The target was the UPF0235 protein D3876_05200 from Sphingomonas, possibly a single domain of it, and the binder was a nanobody.

Target sequence: MAVWRADAKGITVSVRVTPRASRDAVLEPKGGWLPVRLRAPPVEGAANGALVRFLASALDLPRRDVMIRSGEAARLKHVRLEGDPERLAEALERLYRASP

Starting nanobody: QVQLQESGGGSVQPGGSLTLSCAASGYTSSIVANGWFRQAPGKENEGVAAILVKDGFTTYADSVKGRFTISRDNAKDTVYLRMNSLKPEDTAIYYCASEIDTDNLDSDWDYWGQGTQVTVSS

A model of the two together, with the target as the first chain:
Amino acid sequence: MAVWRADAKGITVSVRVTPRASRDAVLEPKGGWLPVRLRAPPVEGAANGALVRFLASALDLPRRDVMIRSGEAARLKHVRLEGDPERLAEALERLYRASP
Amino acid sequence: QVQLQESGGGSVQPGGSLTLSCAASGYTSSIVANGWFRQAPGKENEGVAAILVKDGFTTYADSVKGRFTISRDNAKDTVYLRMNSLKPEDTAIYYCASEIDTDNLDSDWDYWGQGTQVTVSS
């Protein structure tokens, strides 16, 4: 529960995005945020779009259920995920445990 | 370019309080986020707290949640870390960092202060 907060309708997670990576990945939490690497170019709109697509696909959510609540112009972002909070938390944990 | 200078570090007994400050100068209008980090002897650098400049959204490491508060005075371009209920485990060099609005993104924060020591011992 280090970097996300759950409620009845989903979770909110702090992520820090690094574009121009060799692959899309979620890394182990670094204190207050979840590092996320994206292949997208380092252009604000492309990175935000890539983040939404990556998380939606990786967490089996419709894109409309993945929203950047704040930090559109920053690498650090406050993201809302709508869905079953226990499933989402477990899925996020599997993603960063699978990353080297 | 941006320069960051921490202050407010020192020695305190367990249960005590300290407030760290990080004054930014230079091209400060470009700053979009600030963070505090710490490095204890023999440990990796870890994120403690971060704040988004535009809307004030904050996030905290679990180890400090409920005890530490990050805030920013936008008029002074100064970021604070108010530390309450300090424990010996909080002993570390504390660094402030900033992110700027730039299209040349890399994996690290853009600017760092030189650090201020916090020591919590009985």

The site spanned several target strands, bearing Ser14, Arg16, Thr18, Arg37, Ser70, Leu76 and His78, and loops bearing Arg20, Trp33, Ala74 and Arg75. Numbering runs sequentially along each chain, without an antibody scheme. All structures and binding outcomes were predicted computationally, and none was measured. Each mutant was compared with the parent sequence, the best design up to that point.

## Mutant 1

CDR3 received p.Glu99Leu and p.Thr102Asp. Glu99 had formed salt bridges with target Arg16 and Arg75, while Thr102 only grazed Arg75. The mutant underperformed badly in silico and could not be placed reliably. Losing the acid between two arginines was a plausible cause, although neither mutation was tested alone.

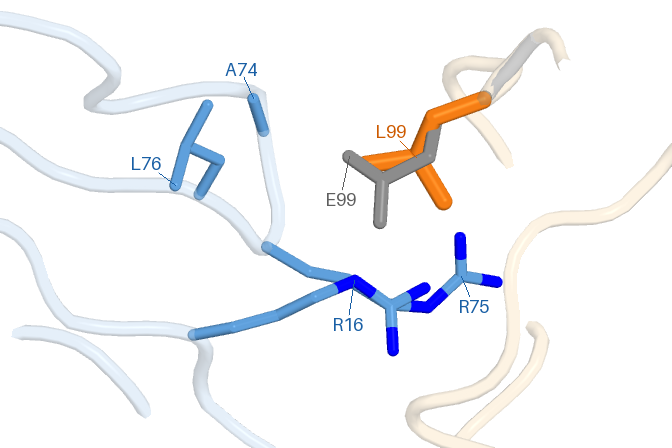
The p.Glu99Leu mutation laid onto the parent pose, with the old side chain gray, the new one orange, and target Arg16, Ala74, Arg75 and Leu76 blue. These views use one predicted model apiece and draw its polar contacts as dashes; only those that persist from model to model count as bonds in the text.

## Mutant 2

In CDR1, p.Val32Thr replaced a valine resting against target Ala74. This mutant outperformed in silico and became the parent sequence. Threonine, similar in shape but more polar, kept that contact, and the backbone of binder Ile100 gained a hydrogen bond to target Arg75, suggesting an indirect benefit.

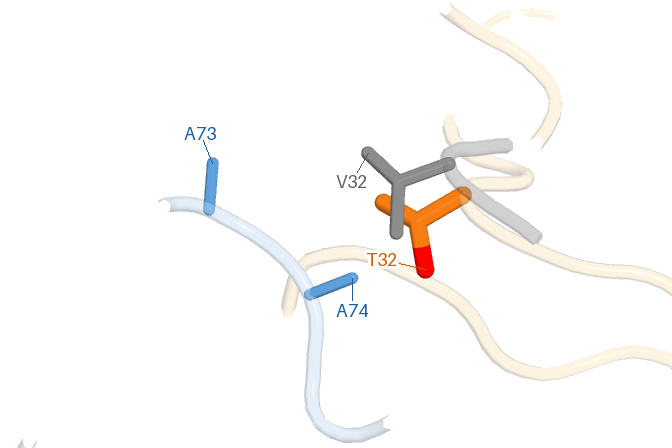
The p.Val32Thr mutation beside target Ala73 and Ala74.

## Mutant 3

The mutations p.Ile100Leu and p.Asp106Tyr altered CDR3 residues whose backbones hydrogen-bonded to target Arg75. Together they underperformed in silico. Both replacements merely brushed Arg75, so the lost bonds probably contributed.

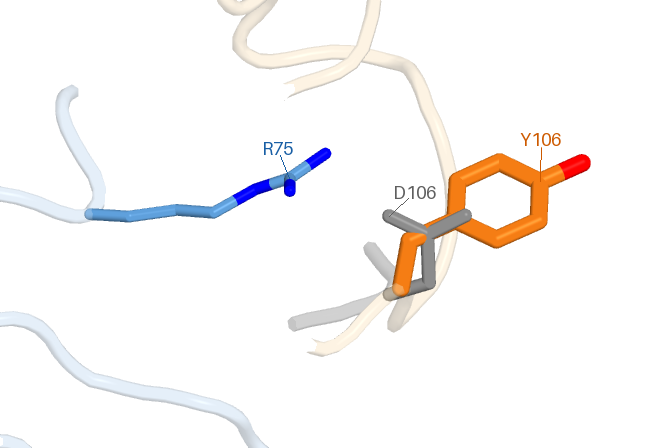
The p.Asp106Tyr mutation near target Arg75.

## Mutant 4

Here p.Phe57Trp in CDR2 accompanied p.Ser107Asp in CDR3. Phe57 had lain against target His78, and the Ser107 backbone had bonded to target Arg16. The pair outperformed in silico and was carried forward. Trp57 added a hydrogen bond to His78, while Asp107 kept the backbone bond and gained a hydrogen bond to target Thr18 and a salt bridge with target Arg37. Either gain may have outweighed the contacts that binder Ile100 and Asp110 lost with target Arg75.

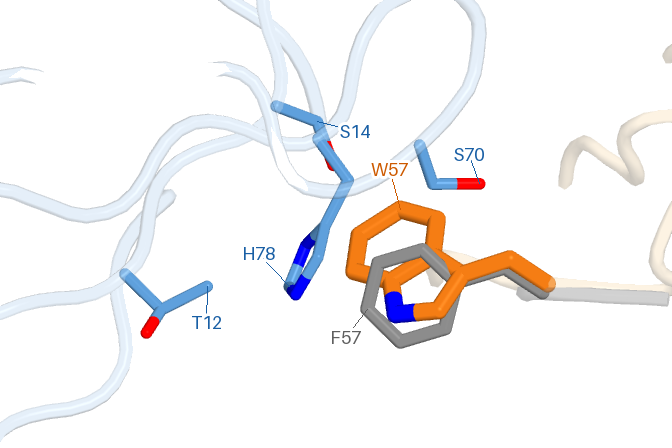
The p.Phe57Trp mutation among target Ser14, Ser70 and His78.

## Mutant 5

Next, p.Asp106Tyr was made alone, at a residue still bonded through its backbone to target Arg75. In silico, it underperformed. That bond survived, but binder Ala33 left target Leu76, and binder Glu99 lost its hydrogen bonds to the target backbone. The bulky ring may have disturbed the loop's seating.

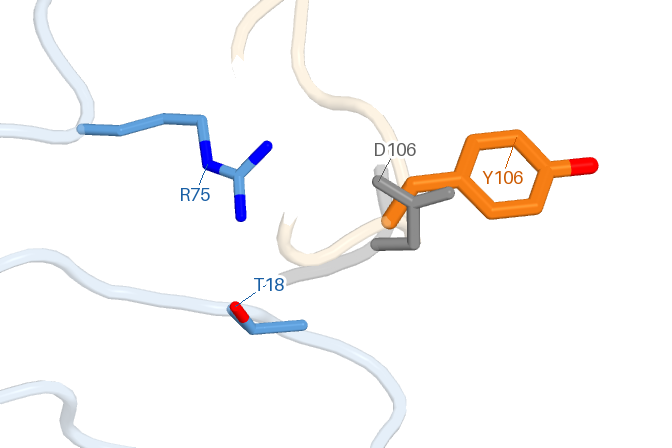
The p.Asp106Tyr mutation near target Thr18 and Arg75.

## Mutant 6

CDR2 received p.Asp55Tyr and p.Trp57Leu. Asp55 had hydrogen-bonded to target Ser70, and Trp57 had both bonded to and leaned on target His78. The mutant underperformed severely in silico, with no dependable binding mode. Leucine could not supply the indole's hydrogen bond, but the tyrosine may also have been responsible.

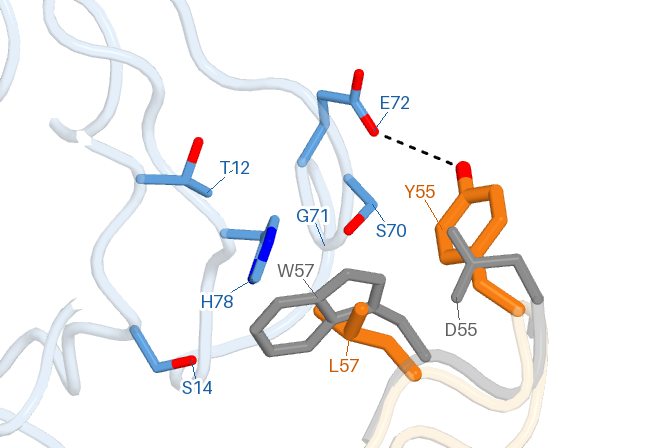
The p.Asp55Tyr and p.Trp57Leu mutations near target Ser70 and His78.

## Mutant 7

The single mutation p.Glu99Trp replaced the acid that paired with target Arg16 and bonded to the backbone of target Arg75 and Leu76. It underperformed in silico by a wide margin, and its placement was uncertain. Like leucine earlier, tryptophan lacked a negative charge, which this basic patch appeared to need.

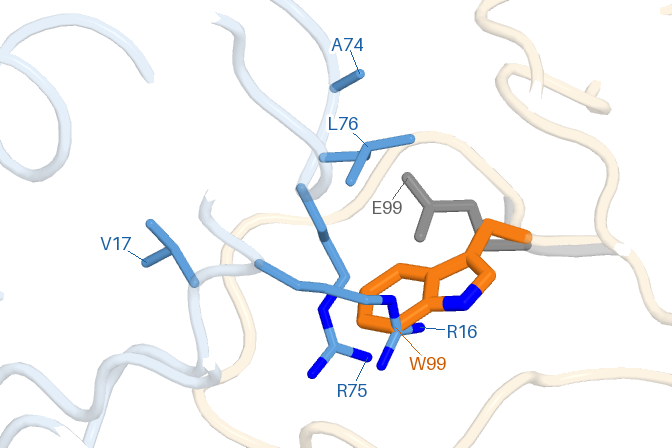
The p.Glu99Trp mutation laid onto the parent pose near target Arg16, Arg75 and Leu76.

## Mutant 8

This mutant combined p.Ala33Val, at a CDR1 contact with target Leu76, and p.Trp57Ser, at the ring engaging target His78. It greatly underperformed in silico. Val33 still touched Leu76, but Ser57 bonded to target Ser70 instead of His78, and binder Asp55 lost its own Ser70 bond. Binder Glu99 also lost its bonds to the target backbone. Removing the ring was a likely, though not isolated, cause.

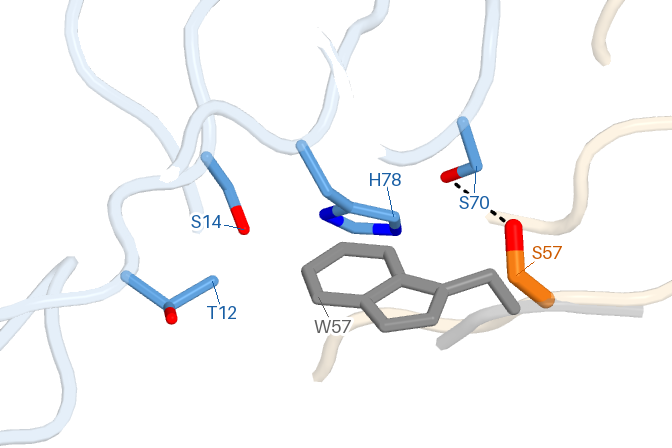
The p.Trp57Ser mutation among target Ser14, Ser70 and His78.

## Mutant 9

In CDR2, p.Thr59Ser removed a methyl group from a residue that nestled against target Ser14 and Gly32 and bonded to the Gly32 backbone. The mutant underperformed in silico. Serine hydrogen-bonded to both residues but lost the packing, and binder Thr32 and Ala33 lost their contacts too. The methyl probably helped seat the nanobody.

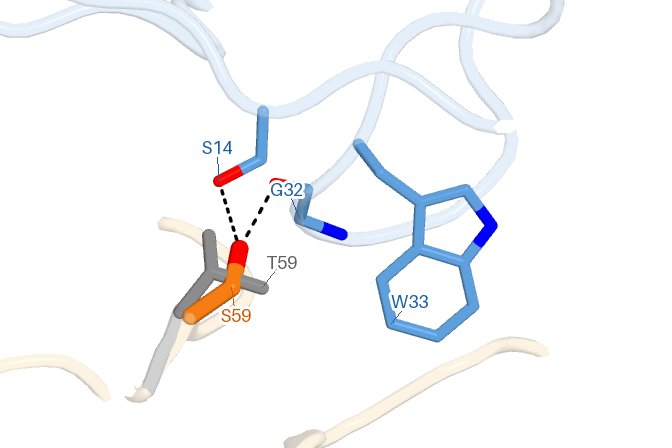
The p.Thr59Ser mutation beside target Ser14, Gly32 and Trp33.

## Mutant 10

The mutations were p.Leu52Tyr and p.Asn104Ser. Leu52, in CDR2, had sat against target Ser70, Gly71 and Leu76, whereas Asn104 had no consistent partner. In silico, the pair underperformed heavily. Tyr52 reached target Ser14 and His78, and the Ser104 backbone bonded to target Arg75, but the nanobody shifted, losing CDR1 contacts and the packing of binder Phe37 on target Trp33. The ring may have been too large for leucine's place.

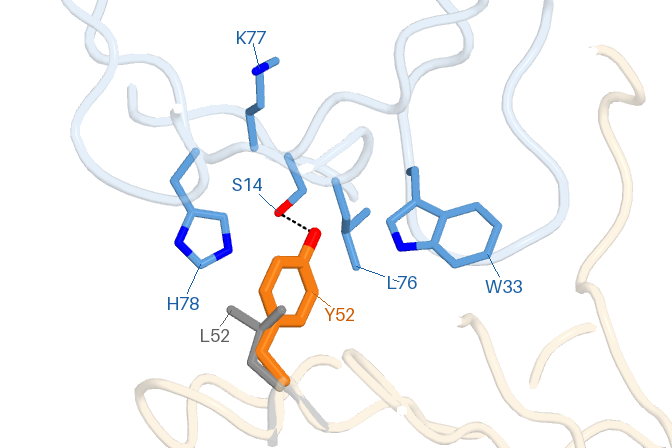
The p.Leu52Tyr mutation near target Ser14, Leu76 and His78, with the parent laid onto the new pose.

## Mutant 11

CDR3 received p.Leu105Phe and p.Asp107Asn. Leu105 had skimmed target Thr18 and Pro19, while Asp107 engaged target Arg16, Thr18 and Arg37. The combination underperformed in silico. Phe105 packed against target Pro19, Arg20 and Pro42, and Asn107 kept both hydrogen bonds but lost the Arg37 salt bridge. That loss may have mattered more than the added packing and two salt bridges gained elsewhere.

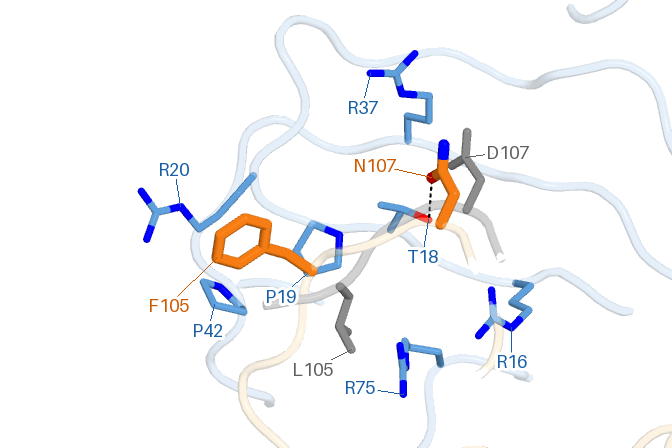
The p.Leu105Phe and p.Asp107Asn mutations near target Thr18, Pro19, Arg20, Arg37 and Pro42.

## Mutant 12

Two tryptophans were replaced by p.Trp57Ser and p.Trp109Tyr. Trp57 had engaged target His78, and Trp109, in CDR3, had lain against target Arg16 and Trp33. The mutant underperformed drastically in silico and yielded no trustworthy pose. Shrinking either aromatic surface could have been responsible.

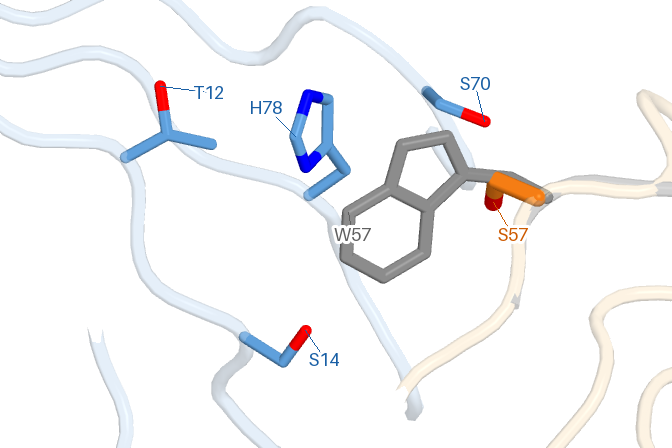
The p.Trp57Ser mutation laid onto the parent pose near target Ser14, Ser70 and His78.

## Mutant 13

With p.Glu99Asp and p.Leu105Asn, the acid paired with target Arg16 was shortened, and the leucine skimming target Thr18 and Pro19 gave way to a polar residue. This mutant outperformed in silico and became the parent sequence. Asp99 gave up the bonds to the target backbone but formed salt bridges with both Arg16 and Arg75. Asn105 remained peripheral, while binder Asp103 gained a backbone bond to target Arg20. Better charge pairing was a plausible explanation, though the mutations were not separated.

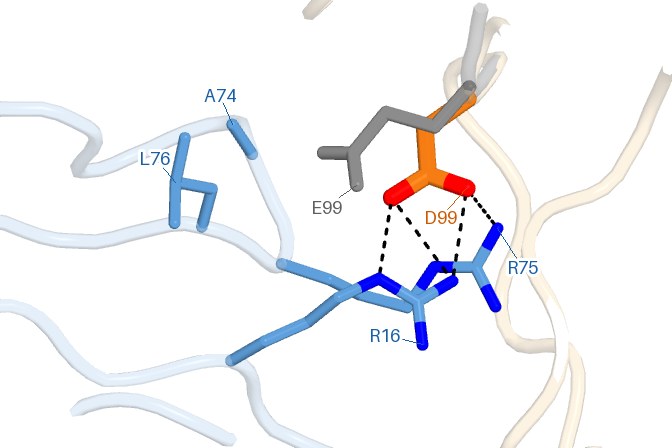
The p.Glu99Asp mutation between target Arg16 and Arg75.

## Mutant 14

Here p.Leu52Tyr accompanied the reversion p.Asp99Glu. Leu52 had contacted target Ser70, Gly71 and Leu76, and Asp99 had bridged target Arg16 and Arg75. The mutant underperformed sharply in silico, with no reliable pose. Because earlier parents had accommodated glutamate, tyrosine was the likelier cause.

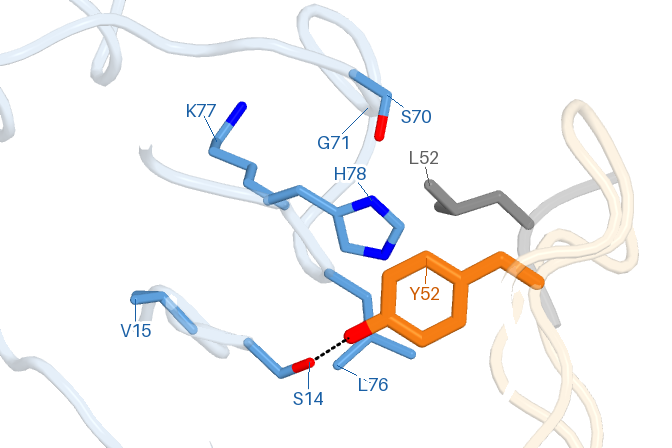
The p.Leu52Tyr mutation among target Ser70, Gly71, Leu76 and His78.

## Mutant 15

The mutation p.Asp106Ser changed a residue by now only lightly touching target Arg16, Thr18 and Arg75. It roughly matched the parent sequence in silico and was not retained. Serine made the same faint contacts, although binder Trp57 and Asp103 lost contacts with target Ser14 and Arg20, respectively. The charge seemed dispensable, suggesting that tyrosine's earlier cost came from bulk.

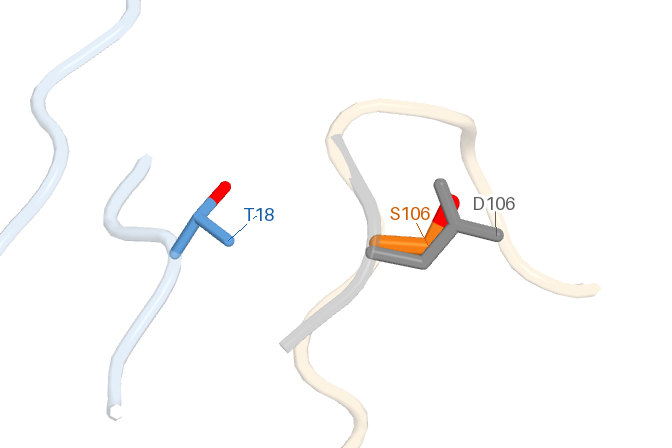
The p.Asp106Ser mutation near target Thr18.

## Mutant 16

Alone, p.Leu52Trp enlarged the residue resting on target Ser70, Gly71 and Leu76. It underperformed markedly in silico. Trp52 contacted target Ser14, Leu76, Lys77 and His78, but the nanobody moved, again losing its CDR1 contacts and the packing of binder Phe37 on target Trp33. As with tyrosine, the space appeared too tight for a ring.

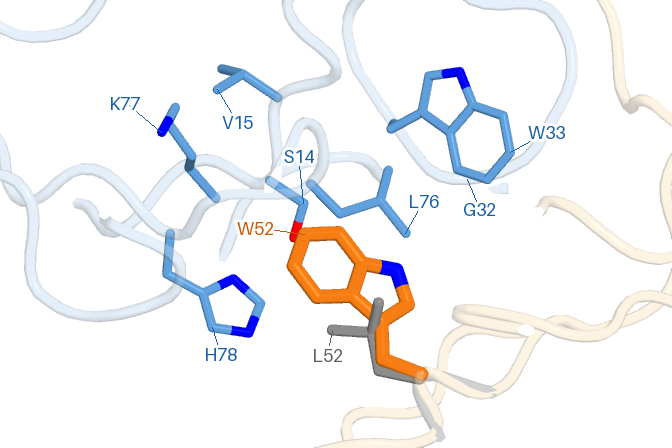
The p.Leu52Trp mutation near target Ser14, Leu76 and His78, with the parent laid onto the new pose.

## Mutant 17

The mutation p.Trp109Tyr, made alone, replaced the indole lying against target Arg16 and Trp33. In silico, the mutant underperformed by a large margin. Tyr109 retained Trp33 but not Arg16, and contacts with target Arg20, Lys30 and Gly71 disappeared elsewhere. The smaller ring apparently could not span both partners.

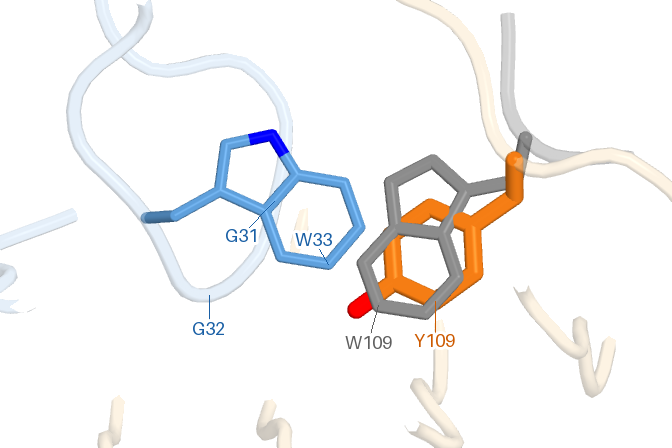
The p.Trp109Tyr mutation near target Gly31, Gly32 and Trp33, with the parent laid onto the new pose.

## What the predictions favored

Mutant 13 was the best design overall, carrying p.Val32Thr, p.Phe57Trp, p.Glu99Asp, p.Leu105Asn and p.Ser107Asp. It far outperformed the starting nanobody in silico, with a confidently predicted interface.

Final nanobody: QVQLQESGGGSVQPGGSLTLSCAASGYTSSITANGWFRQAPGKENEGVAAILVKDGWTTYADSVKGRFTISRDNAKDTVYLRMNSLKPEDTAIYYCASDIDTDNNDDDWDYWGQGTQVTVSS

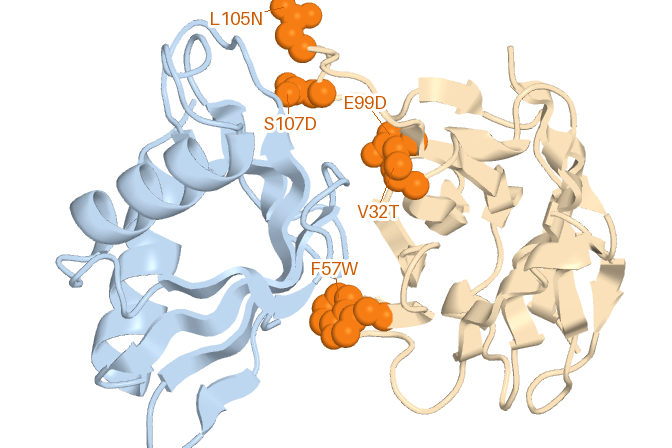
The final complex, with the target pale blue, the nanobody pale orange and the side chains that differ from the start as orange spheres.

The predictions favored CDR3 acids facing the target's arginines: binder Asp99 at Arg16 and Arg75, and binder Asp107 at Arg37, supported by salt bridges from binder Asp103 and Asp110. They favored tryptophan at binder position 109, spanning target Arg16 and Trp33, and at position 57, against target His78, although positions 57 and 107 were never varied alone. Elsewhere, compact side chains suited the binder: threonine at 32 against target Ala74, leucine at 52 against target Leu76, and threonine at 59 against target Ser14. Binder position 106 tolerated aspartate or serine. The changes to avoid were aromatic rings at binder positions 52 and 106, hydrophobic replacements at 99, loss of the charge at 107, and smaller side chains at 57, 59 and 109.